# Nanobody contacts on a bacterial pleckstrin homology domain

The target is a pleckstrin homology domain-containing protein from the Terrabacteria group of bacteria. The site lies where a β-strand and its adjoining loops run beside the C-terminal helix.

Target sequence: MRGSVDFDKRDQLERIQGGLVPGEELYAVYDMKGGGTGFVGLTDRRVILQDEGVVRKKRSLVSIPYSHISMLASADEGGIIRRTSDLSIVTSSGQRFDMEFRSSDKAERAYTWIIQHLR

Starting binder, a 125-residue nanobody: QVQLQESGGGLVQPGGSLRLSCAASGLTSRIIIMGWFRQAPGKEREFVAMITVRIGRTDYADSVKGRFTISRDNGKNTVYLQMDSLKPEDTAVYYCAATNIYYRGELREEFVNSWGQGTQVTVSS

Predicted complex (target, then binder):
């Protein structure tokens, strides 16, 4: 993991990098499909999302420490394995973030990274 | 997609021990939590024990704490339930369960995606 961050778009990477705290390790920054979340950053401490949701505060970054995740699931789809490109997070405050990744591989990497940090 | 196979049930005297095994096969990479439920005749199925498959954090029903231990093999698609100091009220069919849904670190029946067929444990003198 030394050296390179897995990322889709450089501008998204730079926005995440600019807000990291000292010693925080960035794993990946993935571009999202659809309208709910613009992109997601995954660090050793938290999930960082660009929220494009229901609130009129467009393009804000939301920080979700792993201890604040109350639910992680494949988004709403059952029965079909090929729908593994979707993830949903519900926070301890009840806010829901739906993520549709550009590929199943990136969704799997994100899922595996996040679950390693859930207690 | 995920198949669970239990083994290790049987008849045992009060105070005795059994070890249950549950092997998972198929699409196991998304499993977050594995664990055990049990159902006695005429009763609702109840939570017994769980383990988070990546971190190894465990939890137990109050009725089995200190007597049952859940564990996993290295690498692992197999979980074990070591049952010590068995009592007649532990008599039940024991079901292995797995979920790909994280909810507050809990294994809740409504979120279980895969069930085993069940293995009978009978504790009687």
């Amino acid at each position: 993991m030394r050296g390179s961050v897995d990322f889709d778009k450089r501008d998204q990477l730079e926005r995440i990098q600019g807000g990291l705290v000292p010693g925080e390790e960035l794993y990946a920054v993935y571009d999202m499909k659809g309208g709910g979340t613009g992109f997601v950053g995954l660090t050793d401490r938290r999930v960082i999302l660009q929220d494009e949701g229901v609130v009129r505060k467009k393009r804000s970054l939301v920080s979700i420490p792993y201890s604040h995740i109350s639910m992680l699931a494949s988004a709403d789809e059952g029965g079909i394995i090929r729908r593994t490109s979707d993830l949903s997070i519900v926070t301890s405050s009840g806010q829901r973030f739906d993520m549709e990744f550009r590929s199943s591989d990136k969704a799997e990497r994100a899922y595996t990274w996040i679950i390693q940090h859930l207690r | 997609q995920v198949q669970l196979q239990e083994s290790g049930g049987g008849l045992v005297q009060p105070g005795g021990s059994l070890r249950l095994s549950c092997a998972a096969s198929g699409l196991t990479s998304r499993i977050i939590i594995m664990g055990w439920f049990r159902q006695a005749p005429g009763k609702e199925r109840e939570f017994v024990a769980m383990i988070t498959v990546r971190i190894g954090r465990t939890d137990y029903a109050d009725s089995v704490k200190g007597r049952f231990t859940i564990s996993r093999d290295n690498g692992k698609n197999t979980v074990y339930l070591q049952m010590d100091s068995l009592k007649p009220e532990d008599t039940a069919v024991y079901y292995c369960a797995a979920t790909n849904i994280y909810y507050r670190g809990e294994l809740r029946e409504e979120f279980v995606n895969s069930w085993g067929q069940g293995t009978q444990v009978t504790v009687s003198s």

Numbering is sequential along each chain and follows no antibody scheme. All structures and binding effects here came from computation, with nothing measured. Each mutant was made from and compared with the parent, the best design at that point.

## CDR2 and the target helix

The first mutant was R54L+R104H. In the binder, Arg54 of CDR2 lay against target Gln116, while Arg104 of CDR3 touched target Ser70 and shared a backbone hydrogen bond with it. Predicted binding was weaker, and the mutant could not be placed reliably. Long polar side chains may suit these partners better, although neither replacement was tested alone.

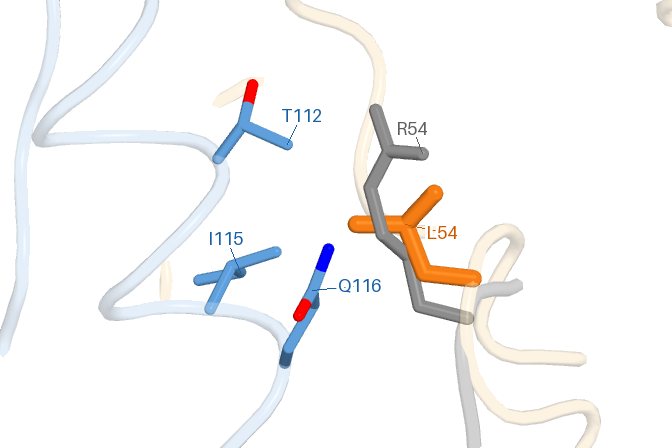
R54L near target Thr112, Ile115 and Gln116, with the old side chain gray, the new one orange and target residues blue. These views use one predicted model apiece and draw its polar contacts as dashes; the discussion ignores those that don't recur across predictions.

I32L+R54G changed the binder's Ile32, a CDR1 residue resting on target Tyr111 and Ile115, and removed the side chain touching target Gln116. Computed binding went down, with no clear docking arrangement. Leucine's different branching or glycine's flexibility could have been responsible.

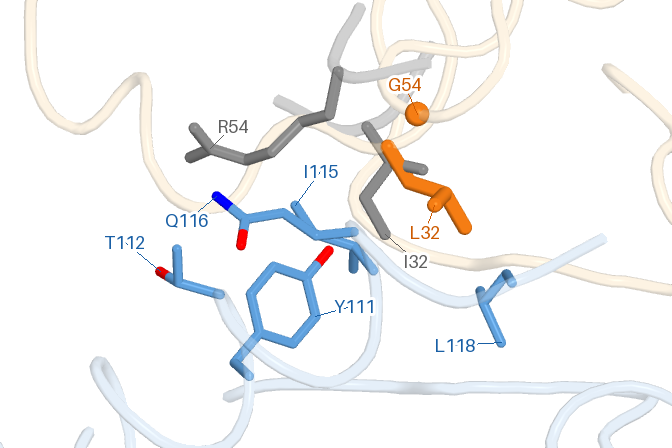
I32L+R54G beside target Tyr111, Ile115 and Gln116.

## The strand edge and the helix face

Binder Tyr102, in CDR3, packed against target Ile69, Ser70, Met71, Leu72 and Leu118, and its backbone hydrogen-bonded to that of Leu72. Binder Gly105 only grazed target Arg119. With Y102R+G105R, the nanobody was much less likely to bind, by the model, and its position was uncertain. Positive charge on a largely hydrophobic patch, or next to target Arg119, may have been costly.

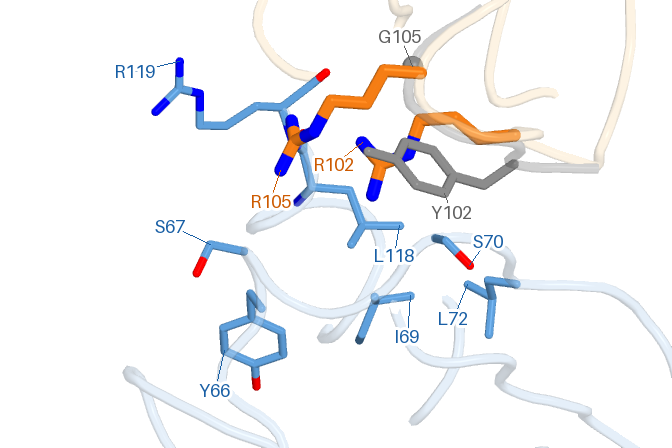
Y102R+G105R laid onto the parent's pose, near target Ser70, Leu72, Leu118 and Arg119.

I32R altered only the binder residue lying on target Tyr111 and Ile115. Predicted binding was reduced. No dependable pose emerged, but a long, charged side chain was plausibly a poor match for this nonpolar helix face.

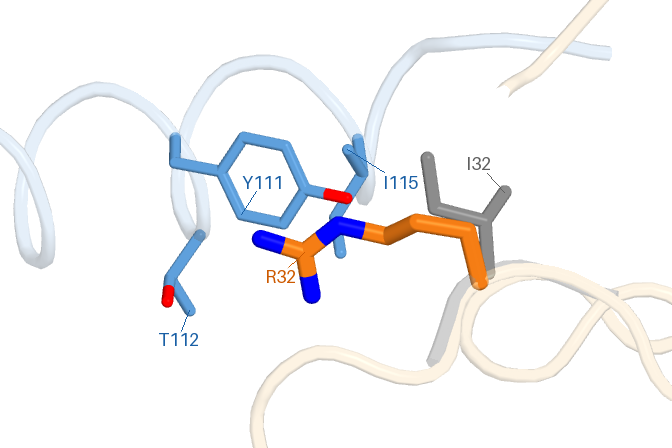
I32R laid onto the parent's pose, beside target Tyr111, Thr112 and Ile115.

Y102H put imidazole in place of the binder's tyrosine ring near target Leu72 and Leu118. This replacement was expected to hurt greatly, and it left the binding geometry unresolved. Histidine is smaller and more polar, so aromaticity alone seemed insufficient.

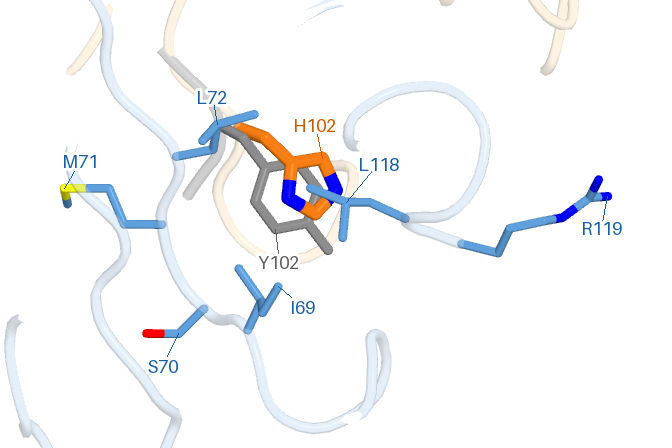
Y102H near target Met71, Leu72 and Leu118.

R54P+Y102N changed both the binder's contact with target Gln116 and its ring on the strand edge. Computed binding dropped sharply, without a trustworthy complex. Asparagine offers little hydrophobic surface and proline restricts the backbone, so either could have contributed.

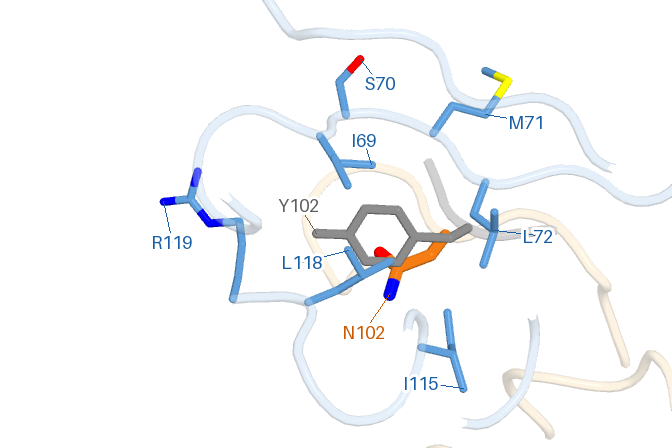
Y102N near target Leu72, Ile115 and Leu118.

In I32Y+R57L, one replacement fell on the binder's contact with target Tyr111 and Ile115. The other removed CDR2's Arg57, which lay along target Arg119 and hydrogen-bonded to its backbone. Predicted binding was weaker, and the docking was unclear. Tyrosine may have crowded the helix, and leucine's side chain cannot donate a hydrogen bond.

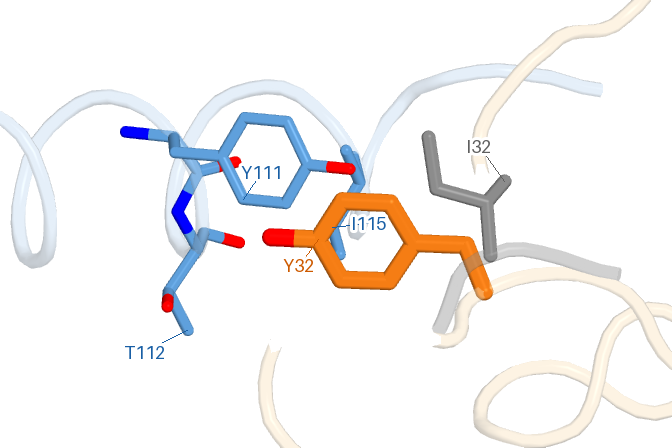
I32Y laid onto the parent's pose, beside target Tyr111, Thr112 and Ile115.

Y102A cut the binder's ring on target Ile69 through Leu72 and Leu118 back to a methyl group. The mutant was far less likely to bind, by the model, and had no convincing pose. Alanine can still make backbone hydrogen bonds, which suggested that the ring's packing mattered in its own right.

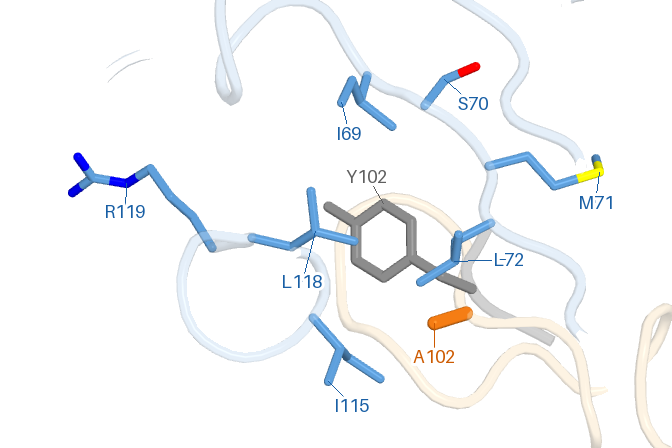
Y102A near target Ile69, Leu72 and Leu118.

## CDR1 and CDR3 along the strand

Binder Arg30, in CDR1, formed a salt bridge with target Glu108 and a hydrogen bond with Ser74, and it met target Tyr111 through packing and a backbone hydrogen bond. R30K+G105N replaced it along with the glycine at the fringe of target Arg119. Predicted binding was much stronger, and this mutant became the parent.

The nanobody shifted on the target. Lys30 packed on target Ala75, and Asn105 still only brushed Arg119. Binder Ser29 gained a backbone hydrogen bond to target Tyr111 as binder Asn100 lost its own. Binder Ile32 reached target Ser74 and binder Ile55 reached target Ile115, while Tyr102 left target Ile69 and Ser70. The new seating may have outweighed the lost salt bridge, but neither replacement could be credited separately.

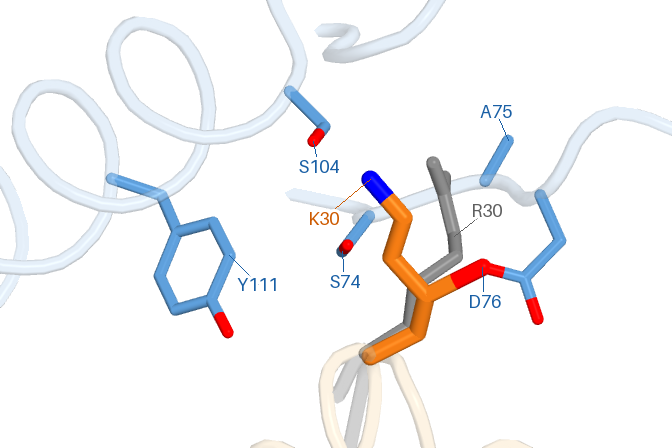
R30K near target Ser74, Ala75 and Tyr111, with the old binder laid onto the new pose.

Y102W enlarged the binder ring that now rested on target Ile115 and Leu118, at a position still backbone-bonded to Leu72. Computed binding went down. Tryptophan kept those contacts and added packing on target Ser70, Met71 and Leu72, but binder Ile32 lost touch with target Ile115. The larger ring may have disturbed neighboring packing, though the contacts did not clearly explain the result.

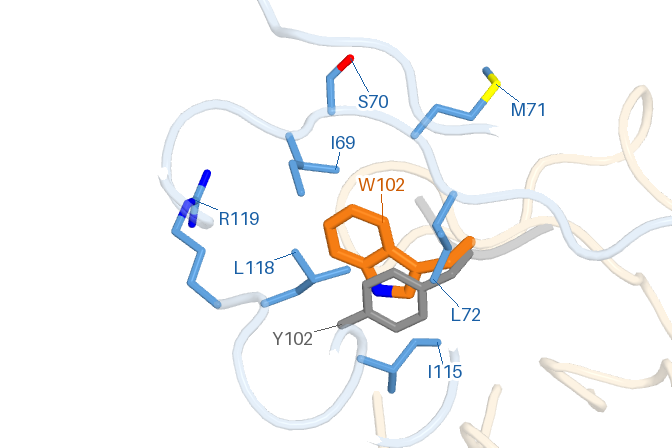
Y102W among target Ser70, Met71, Leu72, Ile115 and Leu118.

## Around the end of the helix

Binder Ile55, in CDR2, sat on target Ile115 and Gln116. Replacing it through I55W was expected to hurt badly. No reliable pose was found, perhaps because an indole was too bulky for a spot so close to the helix.

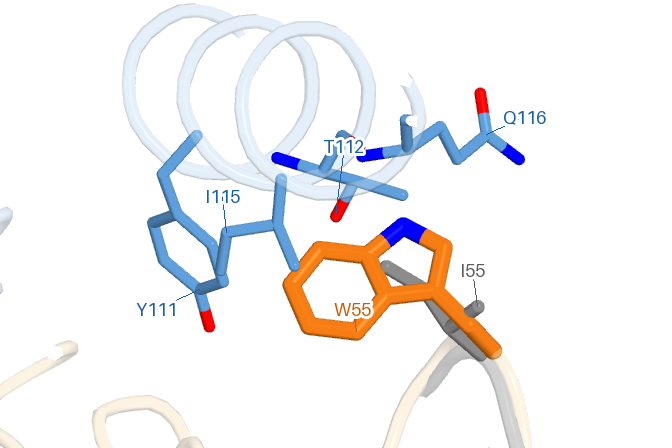
I55W laid onto the parent's pose, beside target Tyr111, Ile115 and Gln116.

R57Y removed the binder arginine that by now hydrogen-bonded to the backbone of target Ile115, Gln116 and Leu118. Predicted binding was greatly reduced, and the mutant's placement was doubtful. A helix's C-terminal end exposes carbonyl oxygens, which arginine's charged, flexible side chain probably satisfied better than tyrosine could.

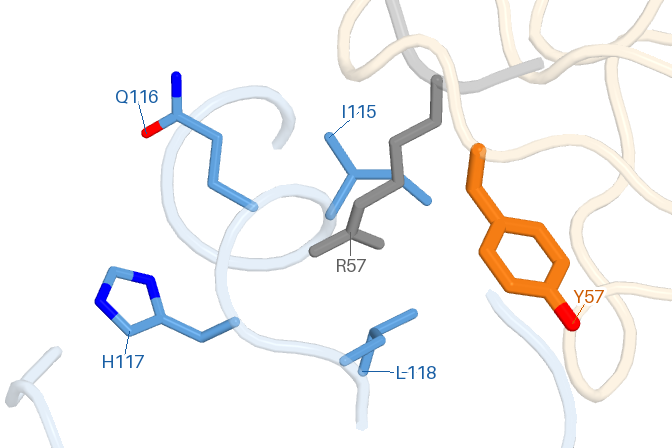
R57Y near target Ile115, Gln116, His117 and Leu118.

Y102D introduced a carboxylate where the binder's tyrosine packed on target Ile115 and Leu118. Computed binding fell steeply, with no well-defined complex. Aspartate would both give up the ring's packing and bring charge to a hydrophobic surface.

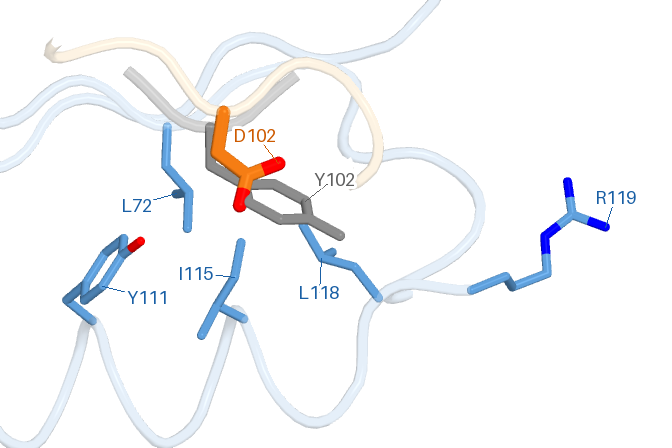
Y102D near target Leu72, Ile115 and Leu118.

I32S shortened the binder side chain touching target Ser74, Tyr111 and Ile115. The nanobody became much less likely to bind, by the model, and could not be docked with confidence. A small polar residue presumably left the helix face poorly covered.

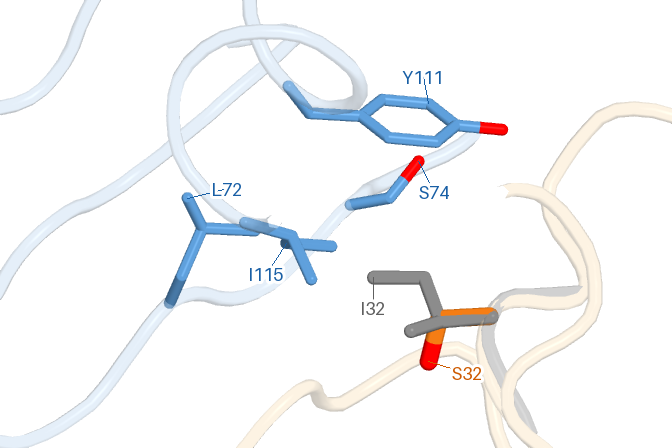
I32S laid onto the parent's pose, near target Ser74, Tyr111 and Ile115.

R54T+R57P replaced binder Arg54, now lying on target Tyr111, and binder Arg57 at the helix end. Predicted binding was far weaker, and the pose remained unsettled. Losing Arg57's hydrogen bonds may have been enough, as R57Y suggested, so the part played by threonine was unknown.

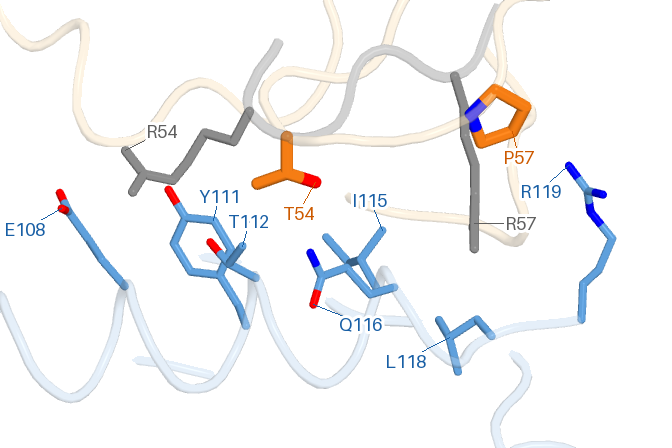
R54T+R57P laid onto the parent's pose, near target Tyr111, Ile115, Gln116 and Leu118.

## Target Ser74 and its neighbors

Binder Asn100, in CDR3, packed on target Ser74 and hydrogen-bonded to its backbone through both main chain and side chain. With N100F, predicted binding was improved, and the mutant was carried forward as the parent. Phe100 kept the backbone pairing with Ser74 and packed on target Ala75 and Ile81. Binder Leu27 and Lys30 also reached Ile81, and Lys30 touched Ser74. Covering this hydrophobic loop probably more than repaid the packing lost by binder Ile32 on target Ser74 and Ile115, and by binder Tyr103 on target Met71.

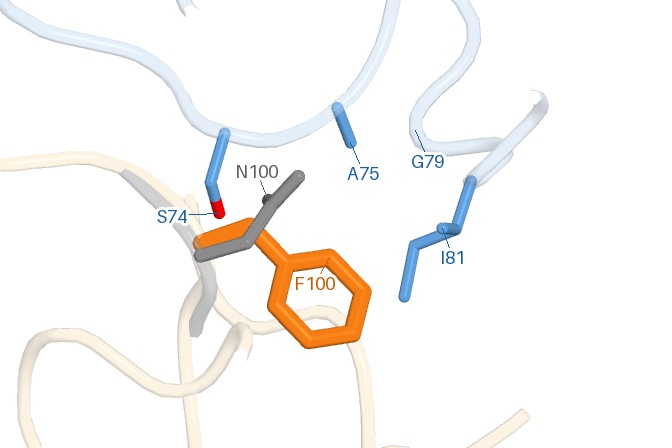
N100F beside target Ser74, Ala75, Gly79 and Ile81.

I32R was tried again in this parent, where binder Ile32 only skimmed target Leu72, Ser74, Tyr111 and Ile115. Computed binding went down by a large margin, leaving no credible pose. Even with such light contact, the position apparently had little room for a long, charged residue.

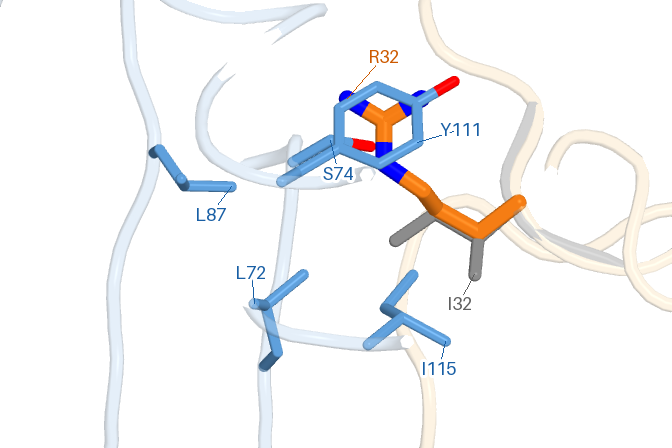
I32R laid onto the parent's pose, near target Leu72, Ser74, Tyr111 and Ile115.

Y102W was also revisited. Binder Tyr102 still packed on target Ile115 and Leu118 and paired with the Leu72 backbone, and it now also hydrogen-bonded to the backbone of target Arg119. Predicted binding was stronger, and the replacement was kept.

Trp102 gave up the Arg119 bond, held the other contacts and added target Ser70 and Met71. Binder Tyr103 returned to Met71, binder Arg104 regained its backbone bond with Ser70, and binder Ile32 touched target Ala73. Meanwhile, binder Ser29 lost its bond to target Tyr111, and binder Arg57 lost those to target Ile115 and Gln116. The two Y102W mutants differed only by N100F, so Phe100 may have seated CDR3 in a way that accommodated the larger ring.

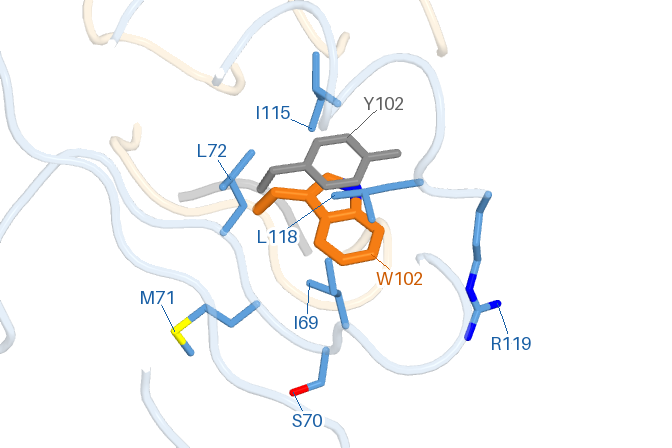
Y102W near target Ser70, Met71, Leu72, Ile115 and Leu118.

## The whole interface

The best design was R30K+N100F+Y102W+G105N. Its predicted binding was much stronger than that of the starting nanobody, although the modelled interface was only moderately certain.

Final sequence: QVQLQESGGGLVQPGGSLRLSCAASGLTSKIIIMGWFRQAPGKEREFVAMITVRIGRTDYADSVKGRFTISRDNGKNTVYLQMDSLKPEDTAVYYCAATFIWYRNELREEFVNSWGQGTQVTVSS

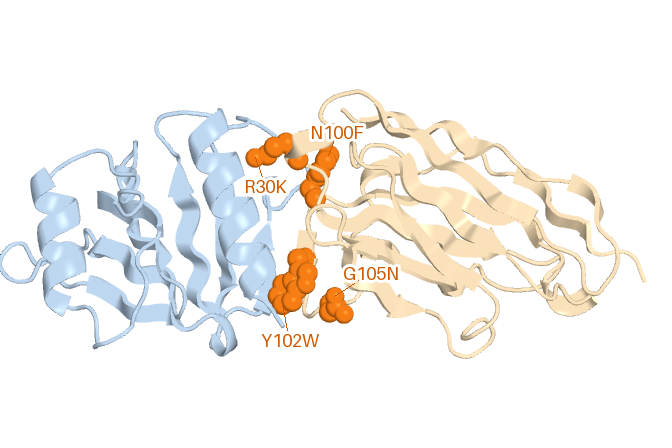
The final complex, with the target pale blue, the binder pale orange and side chains that differ from the start as orange spheres.

The predictions favored a CDR3 running along the target strand, with backbone bonds from binder positions 100, 102 and 104 to target Ser74, Leu72 and Ser70. Position 100 did better with phenylalanine against target Ala75 and Ile81. Position 102 needed a large aromatic ring on target Ile115 and Leu118, with tryptophan preferred only once Phe100 was present. Small, charged or more polar residues there were strongly disfavored.

Along the target helix, the predictions favored keeping isoleucine at binder positions 32 and 55, and arginine at 57 to bond with the backbone at the target's C-terminal end. Binder Arg54 finished in a salt bridge with target Glu108, but was never replaced alone, and Lys30 and Asn105 were supported only as a pair. The changes to avoid were charge or a small polar residue at 32, a bulky ring at 55, and loss of the arginine at 57.